User: How does a small helical binder cover a site where greasy strand residues lie among loops full of charged groups and backbone amides? It has to bury the first without leaving the second short of water or partners. The target is N-(5'-phosphoribosyl)anthranilate isomerase from Bacilli, and the binder has 75 residues.

Target sequence: MTQIKICGLKYRPDIEVAVEQGADMIGFVFAASKRQVTPDQARILARDIPETVKKVGVFVNESPAEINRIAAMVPLDIVQCHGQETSADLALINHPTIKAFPVKAGRMEGDITAYPDSLILLDAPATQFEGGSGETFDWEALGKTELPNDRLIVAGGLNAGNVGVAIQQFHPFAVDISSGVETNGTKDPEKIIAFIQKVRGAEENEL

Starting binder: MTIEELRQKARNSGLNAFVPIYLAFMAKILEQGGPDSAERIADLARKALKSADNEEAKEFIRRFAAEVFELLAKQ

Here is the predicted structure of the unmutated complex.
């Protein structure tokens, strides 16, 4: 069953909706963005997240020492490195990792074989997953690469309308969404519910 | 058995999605060493066992962890 990550959560009611609807992972962003939380904010929010839901911290080019401090404090289950972090950097992190790779012009940038111990996140532009037309370019380029489906996270530009296509094309370990469940930059509970329901419907009938 | 062979055994286990991740991370801790290695490996084993959905998976996890601890003891 495809795992579901809802990322960029800042407020308890949005986390509660995601958890109640069956998200497998909750993402906290510690890097500079409109979705950024402080370590203390994340610690407070994490108190009410059940152990069955994995807490993922998202960092961009942060030192391993600071990552390890934050991950112990919250606590985090998984660390996501979304910058230019090397395999040597990831080796110093005390938690299981996700390494993000941008997809530009239909090509994945970077070498996934350098990160054999990490989950691999493809950060694709929204146009790559638009219903019916945006797929062709990425599918051909990515289809020639042996992607580790059991470690693959598909992200970037997903929404309830295109996630079914992404699951059918990649058969990924997980799908990850942030802006695709937002309205005017704020998490939208109805979009969170719709996304999770769409992922579950794409994997199995309504039982 | 080498550490790389342990990583491959974890990835090829056919167990549920989070279990292979925990097992592969035990191999990484073994490779790094350090004073907390035994405690961290034990914690990952407990998490993997909680994630397992049948006794065959739990038996695999226990044997995998035992092999990791045996190798750790030789360091």
């Amino acid at each position: 069953m495809t795992q579901i990550k809802i990322c960029g959560l800042k407020y308890r009611p949005d986390i509660e909706v995601a958890v109640e609807q069956g998200a497998d992972m909750i993402g906290f962003v510690f890097a500079a963005s409109k979705r950024q939380v402080t370590p203390d904010q994340a610690r407070i929010l994490a108190r009410d997240i059940p152990e069955t839901v994995k807490k993922v911290g998202v960092f961009v080019n942060e030192s391993p020492a600071e990552i390890n401090r934050i991950a112990a404090m919250v606590p985090l289950d998984i660390v996501q490195c979304h910058g230019q972090e090397t395999s040597a950097d990831l080796a110093l992190i005390n938690h299981p990792t996700i390494k993000a790779f941008p997809v530009k012009a239909g090509r994945m940038e970077g070498d996934i074989t350098a990160y054999p111990d990490s989950l691999i996140l493809l950060d694709a532009p929204a146009t790559q997953f638009e219903g019916g037309s945006g797929e062709t370019f990425d599918w051909e380029a990515l289809g020639k690469t042996e992607l580790p489906n059991d470690r693959l996270i598909v992200a970037g530009g997903l929404n309830a309308g295109n996630v079914g296509v992404a699951i059918q094309q990649f058969h990924p370990f997980a799908v990850d969404i942030s802006s695709g469940v937002e309205t005017n930059g704020t998490k939208d509970p109805e979009k969170i519910i719709a996304f999770i329901q769409k992922v579950r419907g794409a994997e199995e009938n309504e039982l | 058995m080498t550490i790389e062979e342990l990583r491959q055994k974890a990835r090829n286990s056919g167990l549920n999605a989070f279990v292979p991740i925990y097992l592969a991370f035990m191999a990484k801790i073994l490779e790094q060493g350090g004073p907390d290695s035994a405690e961290r490996i034990a914690d990952l084993a407990r998490k993997a066992l909680k994630s397992a959905d049948n006794e065959e998976a739990k038996e695999f996890i226990r044997r995998f962890a035992a092999e990791v601890f045996e190798l750790l003891a030789k360091q």

Reply: The binder's second helix does most of the covering. Its Phe18 lies against target Met25, Ile78 and Phe173, its Ile21 against Pro96, Leu119 and Phe173, and its Phe25 along the loop from Asn94 to Pro96. Helices 1 and 3 add salt bridges to target Asp117 and Glu51. All structures and changes in binding here are predictions, not measurements. Each variant is compared with the reference, the best design up to that point.

User: What does p.Lys50Asn do in helix 3?

Reply: Predicted affinity increases greatly. Binder Lys50 forms a salt bridge with target Glu51, which asparagine only grazes. Elsewhere, binder Ala24 settles against target Asp117, and binder Ser51 gains a hydrogen bond to target Lys54. Exposed salt bridges are often worth little, and removing the lysine may let the binder seat better. This variant becomes the reference.

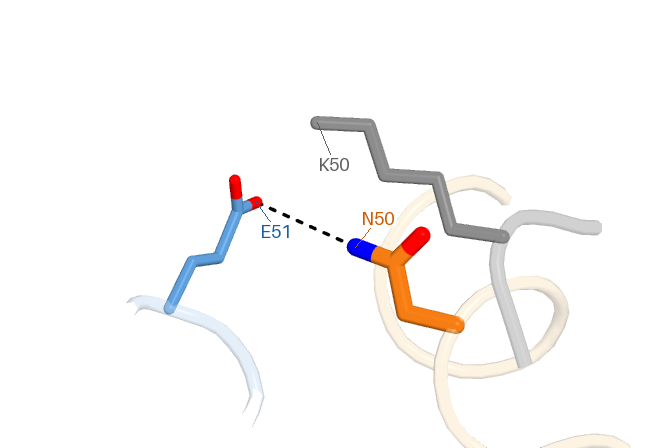
The p.Lys50Asn site beside target Glu51, with the old side chain in gray, the new one in orange and the target residue in blue. Each close-up shows one of several predicted models, with close polar atoms joined by dashes; the description keeps to bonds found in a majority of the models.

User: And p.Ala24Arg, in helix 2?

Reply: This variant is predicted to bind much more weakly. Alanine rests on target Asp117, whereas arginine reaches the Pro116 backbone and pairs with Asp150, close to the target's positive Arg151. Binder Arg11 also loses its contacts with target Pro116 and Asp117. Crowding, compounded by charge repulsion, probably outweighs the new bonds, and Ala24 stays.

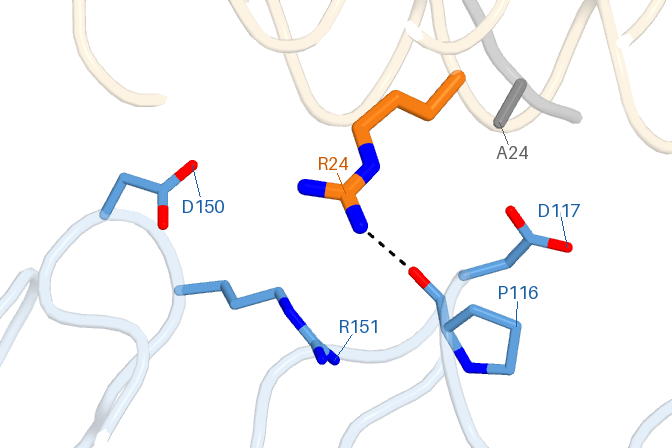
The p.Ala24Arg mutation with target Pro116, Asp117, Asp150 and Arg151.

User: What about p.Arg11Ala, in helix 1?

Reply: Predicted affinity decreases sharply. Arginine lies against target Pro116 and pairs with Asp117, while alanine makes no lasting contact. Binder Ala17, Ala24 and Lys28 each lose a contact too. A side chain long enough to reach this target loop seems to steady the wider interface, so Arg11 is kept.

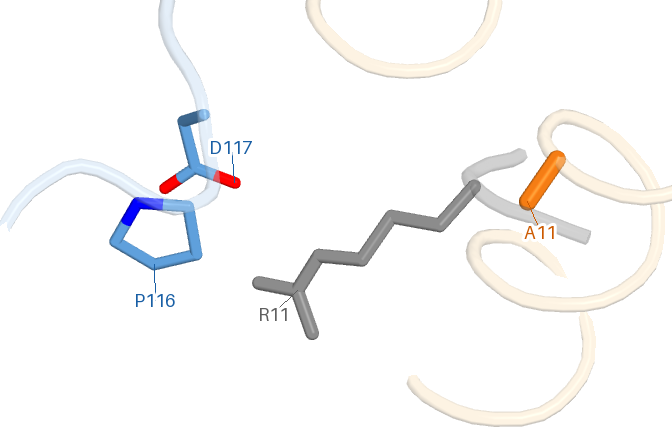
Target Pro116 and Asp117 beside p.Arg11Ala.

User: How does p.Asn16Thr fare, in the loop before helix 2?

Reply: It is predicted to bind far more weakly and is dropped. Asparagine brushes target Gln3 and Phe173, and threonine holds neither. Binder Arg11, Ala17 and Tyr22 also lose packing. Such light contacts at position 16 hardly explain so large an effect, but threonine's beta branch may distort the entry into the helix.

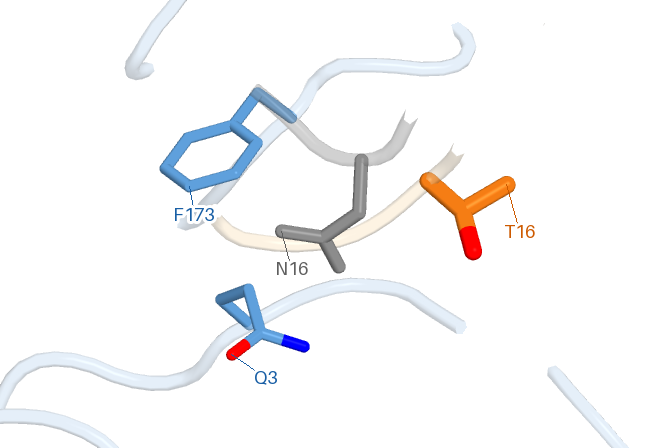
The p.Asn16Thr mutation near target Gln3 and Phe173.

User: What follows from p.Leu44Gln, in helix 3?

Reply: Predicted affinity increases, and Gln44 joins Asn50 in the reference. Both leucine and glutamine only skim target Pro96, although binder Ile21 now meets target Ile78. A polar residue may suit this edge of the interface, but the local contacts offer no clear explanation.

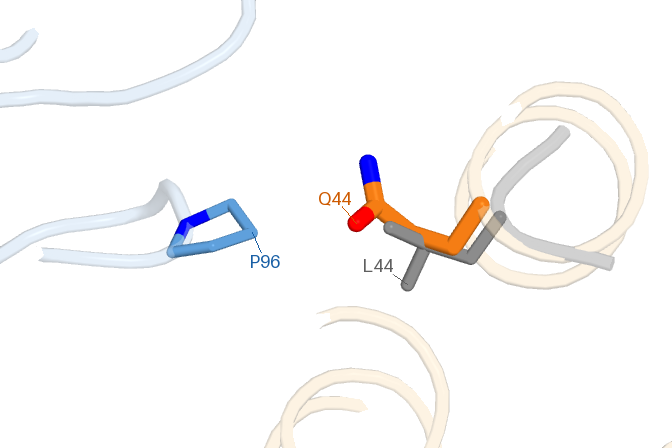
Target Pro96 next to p.Leu44Gln.

User: What happens with p.Ala24His?

Reply: There is a large decrease in predicted affinity. Histidine keeps alanine's contact with target Asp117 and adds a hydrogen bond to it. However, binder Arg11, Asn16 and Ala17 lose their packing against target Pro116, Phe173 and Arg151, respectively. Despite new hydrogen bonds elsewhere too, the ring probably props the surfaces apart. The reference keeps alanine.

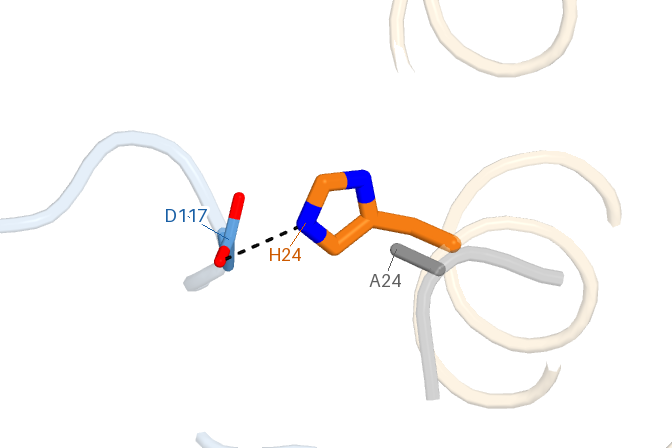
The p.Ala24His mutation and target Asp117.

User: And p.Lys47Asn, in helix 3?

Reply: The variant is predicted to bind more weakly, so Lys47 remains. Its salt bridge to target Asp77 disappears, and asparagine finds no stable partner. Binder Ile21 also loses touch with target Ile78. This charge pair appears useful, which shows how the same substitution can have opposite effects at positions 47 and 50, one helical turn apart.

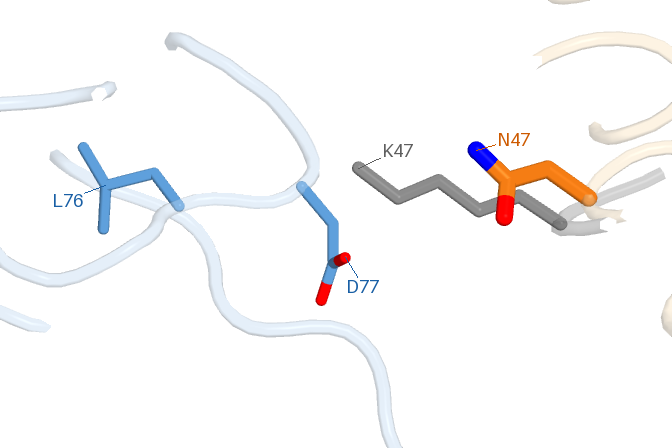
Target Leu76 and Asp77 alongside p.Lys47Asn.

User: What does p.Pro20Arg do in helix 2?

Reply: It is predicted to bind more tightly. Proline has no lasting contact with the target, whereas arginine forms a salt bridge with target Asp150 and a hydrogen bond to its backbone. Binder Ile21 also gains target Ser118. The new anchor is the likely cause, though replacing a proline may help the helix as well. Arg20 is carried forward with Gln44 and Asn50.

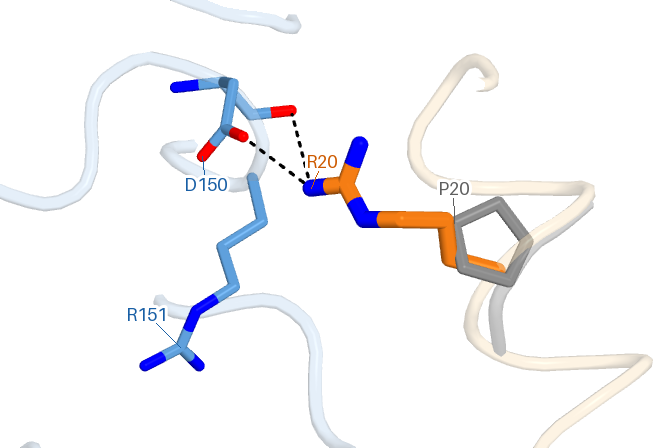
The p.Pro20Arg mutation with target Asp150 and Arg151.

User: How about p.Ala24Pro?

Reply: Predicted affinity decreases steeply, and the mutation is discarded. Proline touches target Asp117 just as alanine does, but binder Ile21 loses target Ser118 and binder Gln44 loses target Pro96. Proline lacks the amide hydrogen that a mid-helix residue normally donates, so it probably bends the main binding helix.

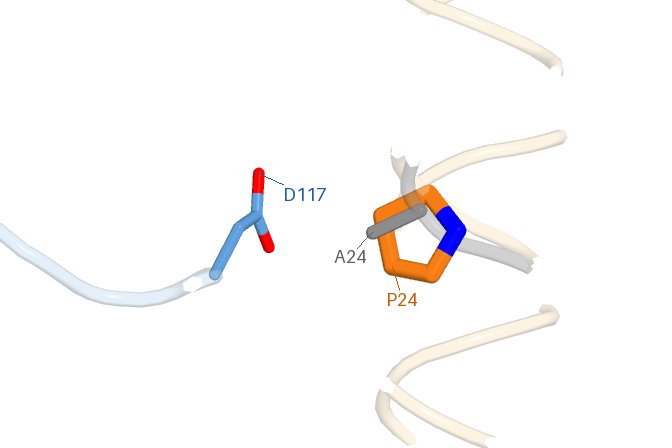
Target Asp117 beside p.Ala24Pro.

User: What is the result of p.Asn16Ser?

Reply: Predicted affinity is essentially unchanged. Serine grazes target Phe173 as asparagine does, and the other contacts hold. Both are small, polar and free of a beta branch, which may be what this loop needs. With nothing gained, the reference retains Asn16.

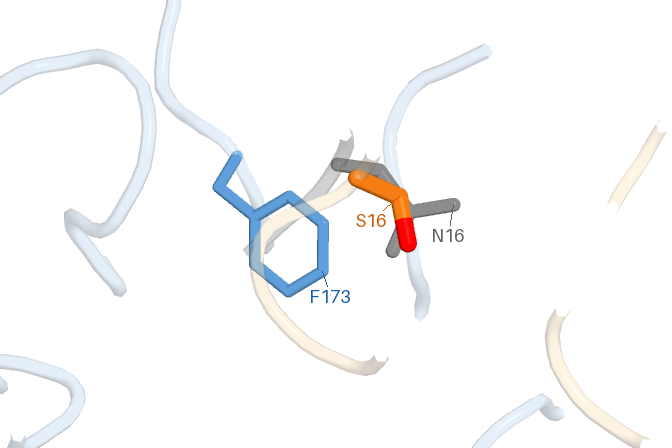
The p.Asn16Ser mutation near target Phe173.

User: And p.Arg11Leu?

Reply: This variant is predicted to bind about as tightly as the reference, which keeps Arg11. Leucine gives up the contact with target Pro116 and the salt bridge to Asp117, but still leans on Asp117. Binder Ile21 and Ala24 shed some packing without evident cost. Set beside the alanine result, this suggests that reach and bulk matter more here than charge.

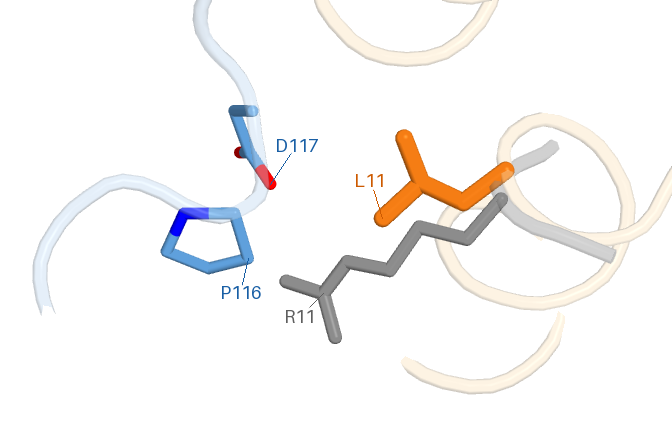
Target Pro116 and Asp117 with p.Arg11Leu.

User: How does p.Asn16Tyr compare?

Reply: It is predicted to bind much more weakly and is set aside. Where asparagine only brushes target Phe173, tyrosine lies against both Phe173 and Gln3 and hydrogen-bonds to the latter. Meanwhile, binder Arg20 loses its bond to the target Asp150 backbone, and binder Ile21 loses target Ser118. Making room for the ring may shift helix 2.

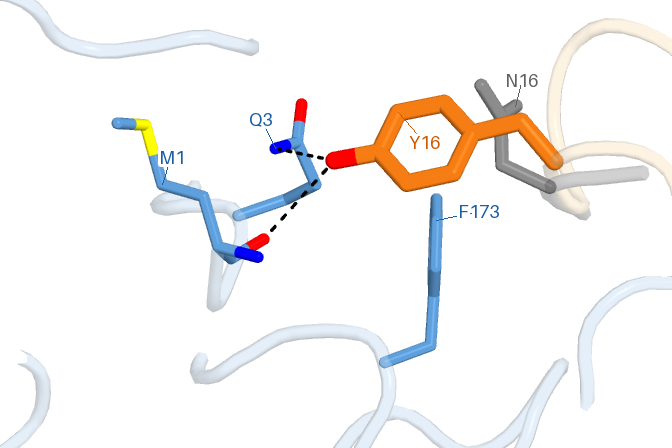
The p.Asn16Tyr mutation with target Met1, Gln3 and Phe173.

User: What about p.Phe18Ser, in helix 2?

Reply: Predicted affinity decreases. The phenyl ring nestles among target Gln3, Met25, Lys54, Ile78, Leu119 and Phe173, and serine reaches only Phe173. Binder Arg20, Ile21 and Gln44 lose contacts as well. A small hydroxyl side chain presumably leaves this largely hydrophobic patch poorly covered, so Phe18 stays.

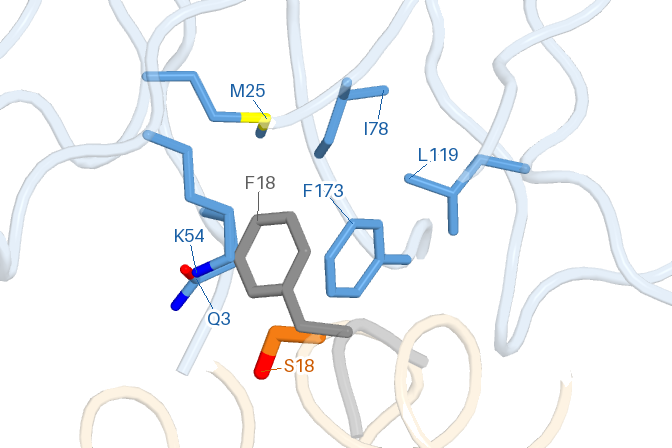
Target Gln3, Met25, Lys54, Ile78, Leu119 and Phe173 around p.Phe18Ser.

User: What does p.Ala17Met do, at the start of that helix?

Reply: The variant is predicted to bind far more weakly. Alanine fits against target Arg151 and Phe173, and methionine extends to Leu119 and Asp150 too. Yet binder Phe18 loses Leu119, and binder Arg20 loses its bond to the Asp150 backbone. The longer side chain seems to take space that its neighbours use better, and it is not kept.

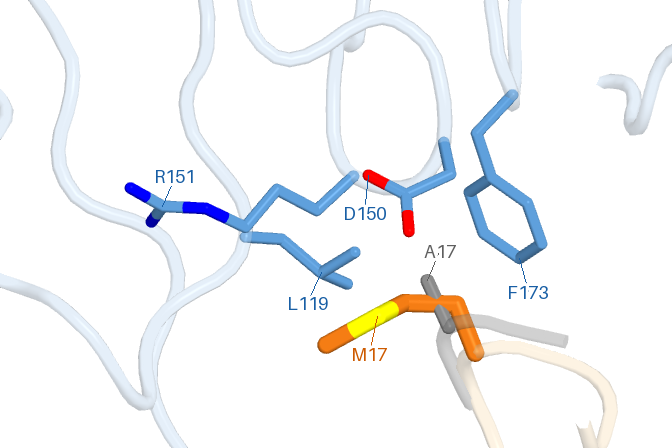
The p.Ala17Met mutation among target Leu119, Asp150, Arg151 and Phe173.

User: And p.Ala17Ile?

Reply: Predicted affinity again decreases greatly, leaving Ala17 in place. Isoleucine adds target Leu119 to alanine's contacts, but binder Phe18 loses target Gln3, binder Ile21 loses target Ile78, and Arg20 again loses its hydrogen bond to the target backbone. Two differently shaped hydrophobic residues fare alike, which points to size as the problem.

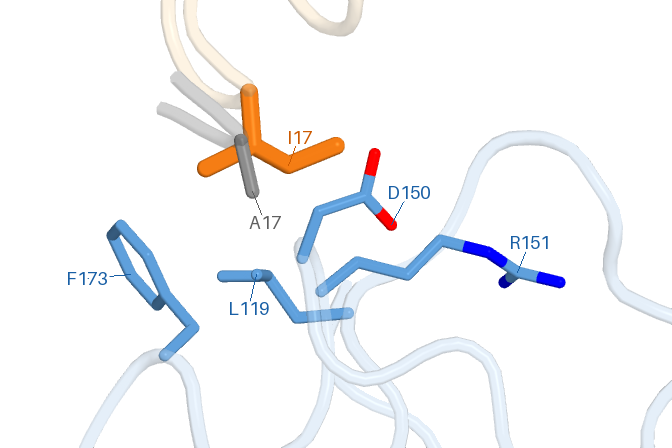
Target Leu119, Asp150, Arg151 and Phe173 around p.Ala17Ile.

User: What comes of p.Asn16Phe?

Reply: It is predicted to bind more weakly, so Asn16 is retained. The ring rests on target Gln3 and Phe173, replacing asparagine's light touch on Phe173. As with tyrosine, binder Arg20 loses its bond to the target Asp150 backbone and binder Ile21 loses target Ser118. The penalty is smaller than tyrosine's, but the shared losses suggest that aromatic bulk displaces the helix.

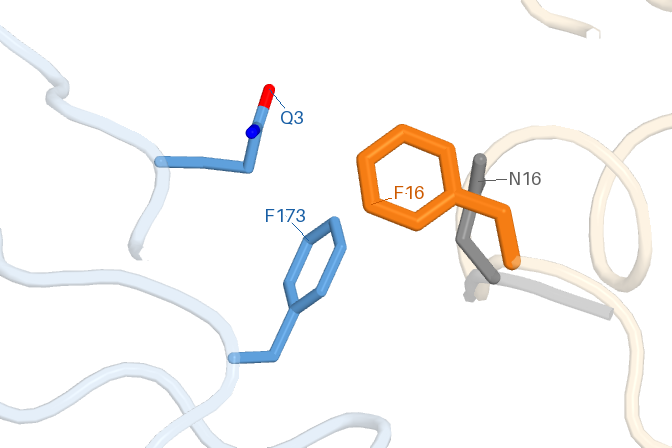
The p.Asn16Phe mutation beside target Gln3 and Phe173.

User: How does p.Asn50Phe fare?

Reply: Predicted affinity stays about level, and the reference keeps Asn50. Phenylalanine lies against target Glu51 and Thr52, whereas asparagine scarcely reaches Glu51. Since such different neutral residues perform similarly, the earlier gain here probably owes more to removing lysine than to adding asparagine.

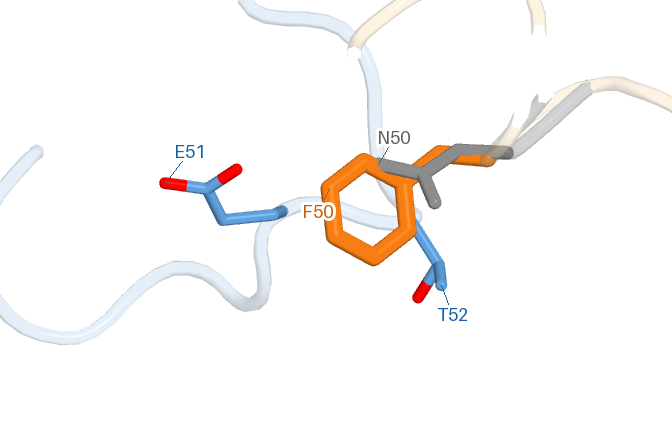
Target Glu51 and Thr52 next to p.Asn50Phe.

User: What about p.Ala17Asn?

Reply: This variant is predicted to bind much more weakly and is not adopted. Asparagine keeps alanine's contact with target Phe173, gives up Arg151 and hydrogen-bonds to the Asp150 backbone. Binder Arg20 loses its own bond to that backbone, while binder Phe18 and Arg11 lose packing. Polar or greasy, a residue larger than alanine seems not to fit.

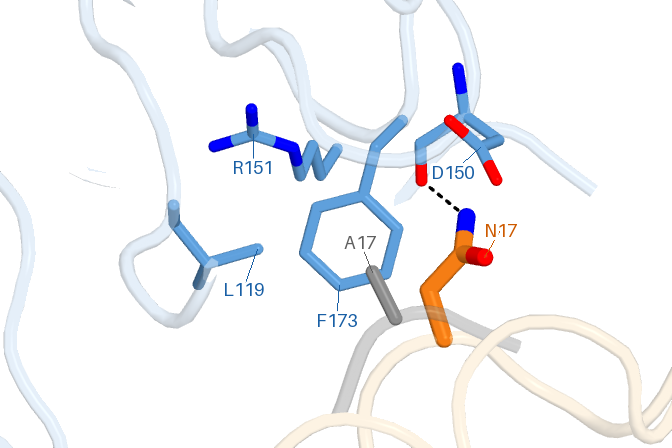
The p.Ala17Asn mutation with target Leu119, Asp150, Arg151 and Phe173.

User: Which design is best overall?

Reply: It is p.Pro20Arg/p.Leu44Gln/p.Lys50Asn, which is predicted to bind far more tightly than the starting binder and has a confidently modelled interface.

Final binder: MTIEELRQKARNSGLNAFVRIYLAFMAKILEQGGPDSAERIADQARKALNSADNEEAKEFIRRFAAEVFELLAKQ

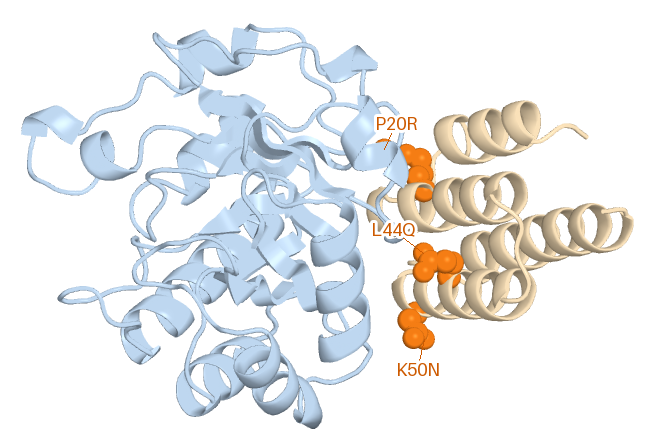
The whole final complex, with the target in pale blue, the binder in pale orange and the side chains of p.Pro20Arg/p.Leu44Gln/p.Lys50Asn as orange spheres.

User: So what does this target want from a binder?

Reply: The predictions favor a closely seated helix 2 with a hydrophobic centre. Binder Phe18 supplies a large ring for the patch around target Met25, Ile78 and Phe173. Binder Ile21, Tyr22 and Phe25 gather around target Pro96, and binder Lys28 bonds to the backbone of target Leu90, Ala91 and Ile93, though no variant tests those binder positions.

Around that centre, they favor positive side chains at binder positions 20 and 47, facing target Asp150 and Asp77. Position 11 does well with enough length to reach target Asp117, from either arginine or leucine. Glutamine is preferred to leucine at 44, and a neutral residue to lysine at 50.

They also favor alanine at binder positions 17 and 24, and asparagine or serine at 16. The things to avoid are larger residues at 17 and 24, proline at 24, and threonine or aromatic rings at 16. At these apparently tight spots, every side chain that gains contacts of its own costs other residues some of theirs, and predicted affinity decreases.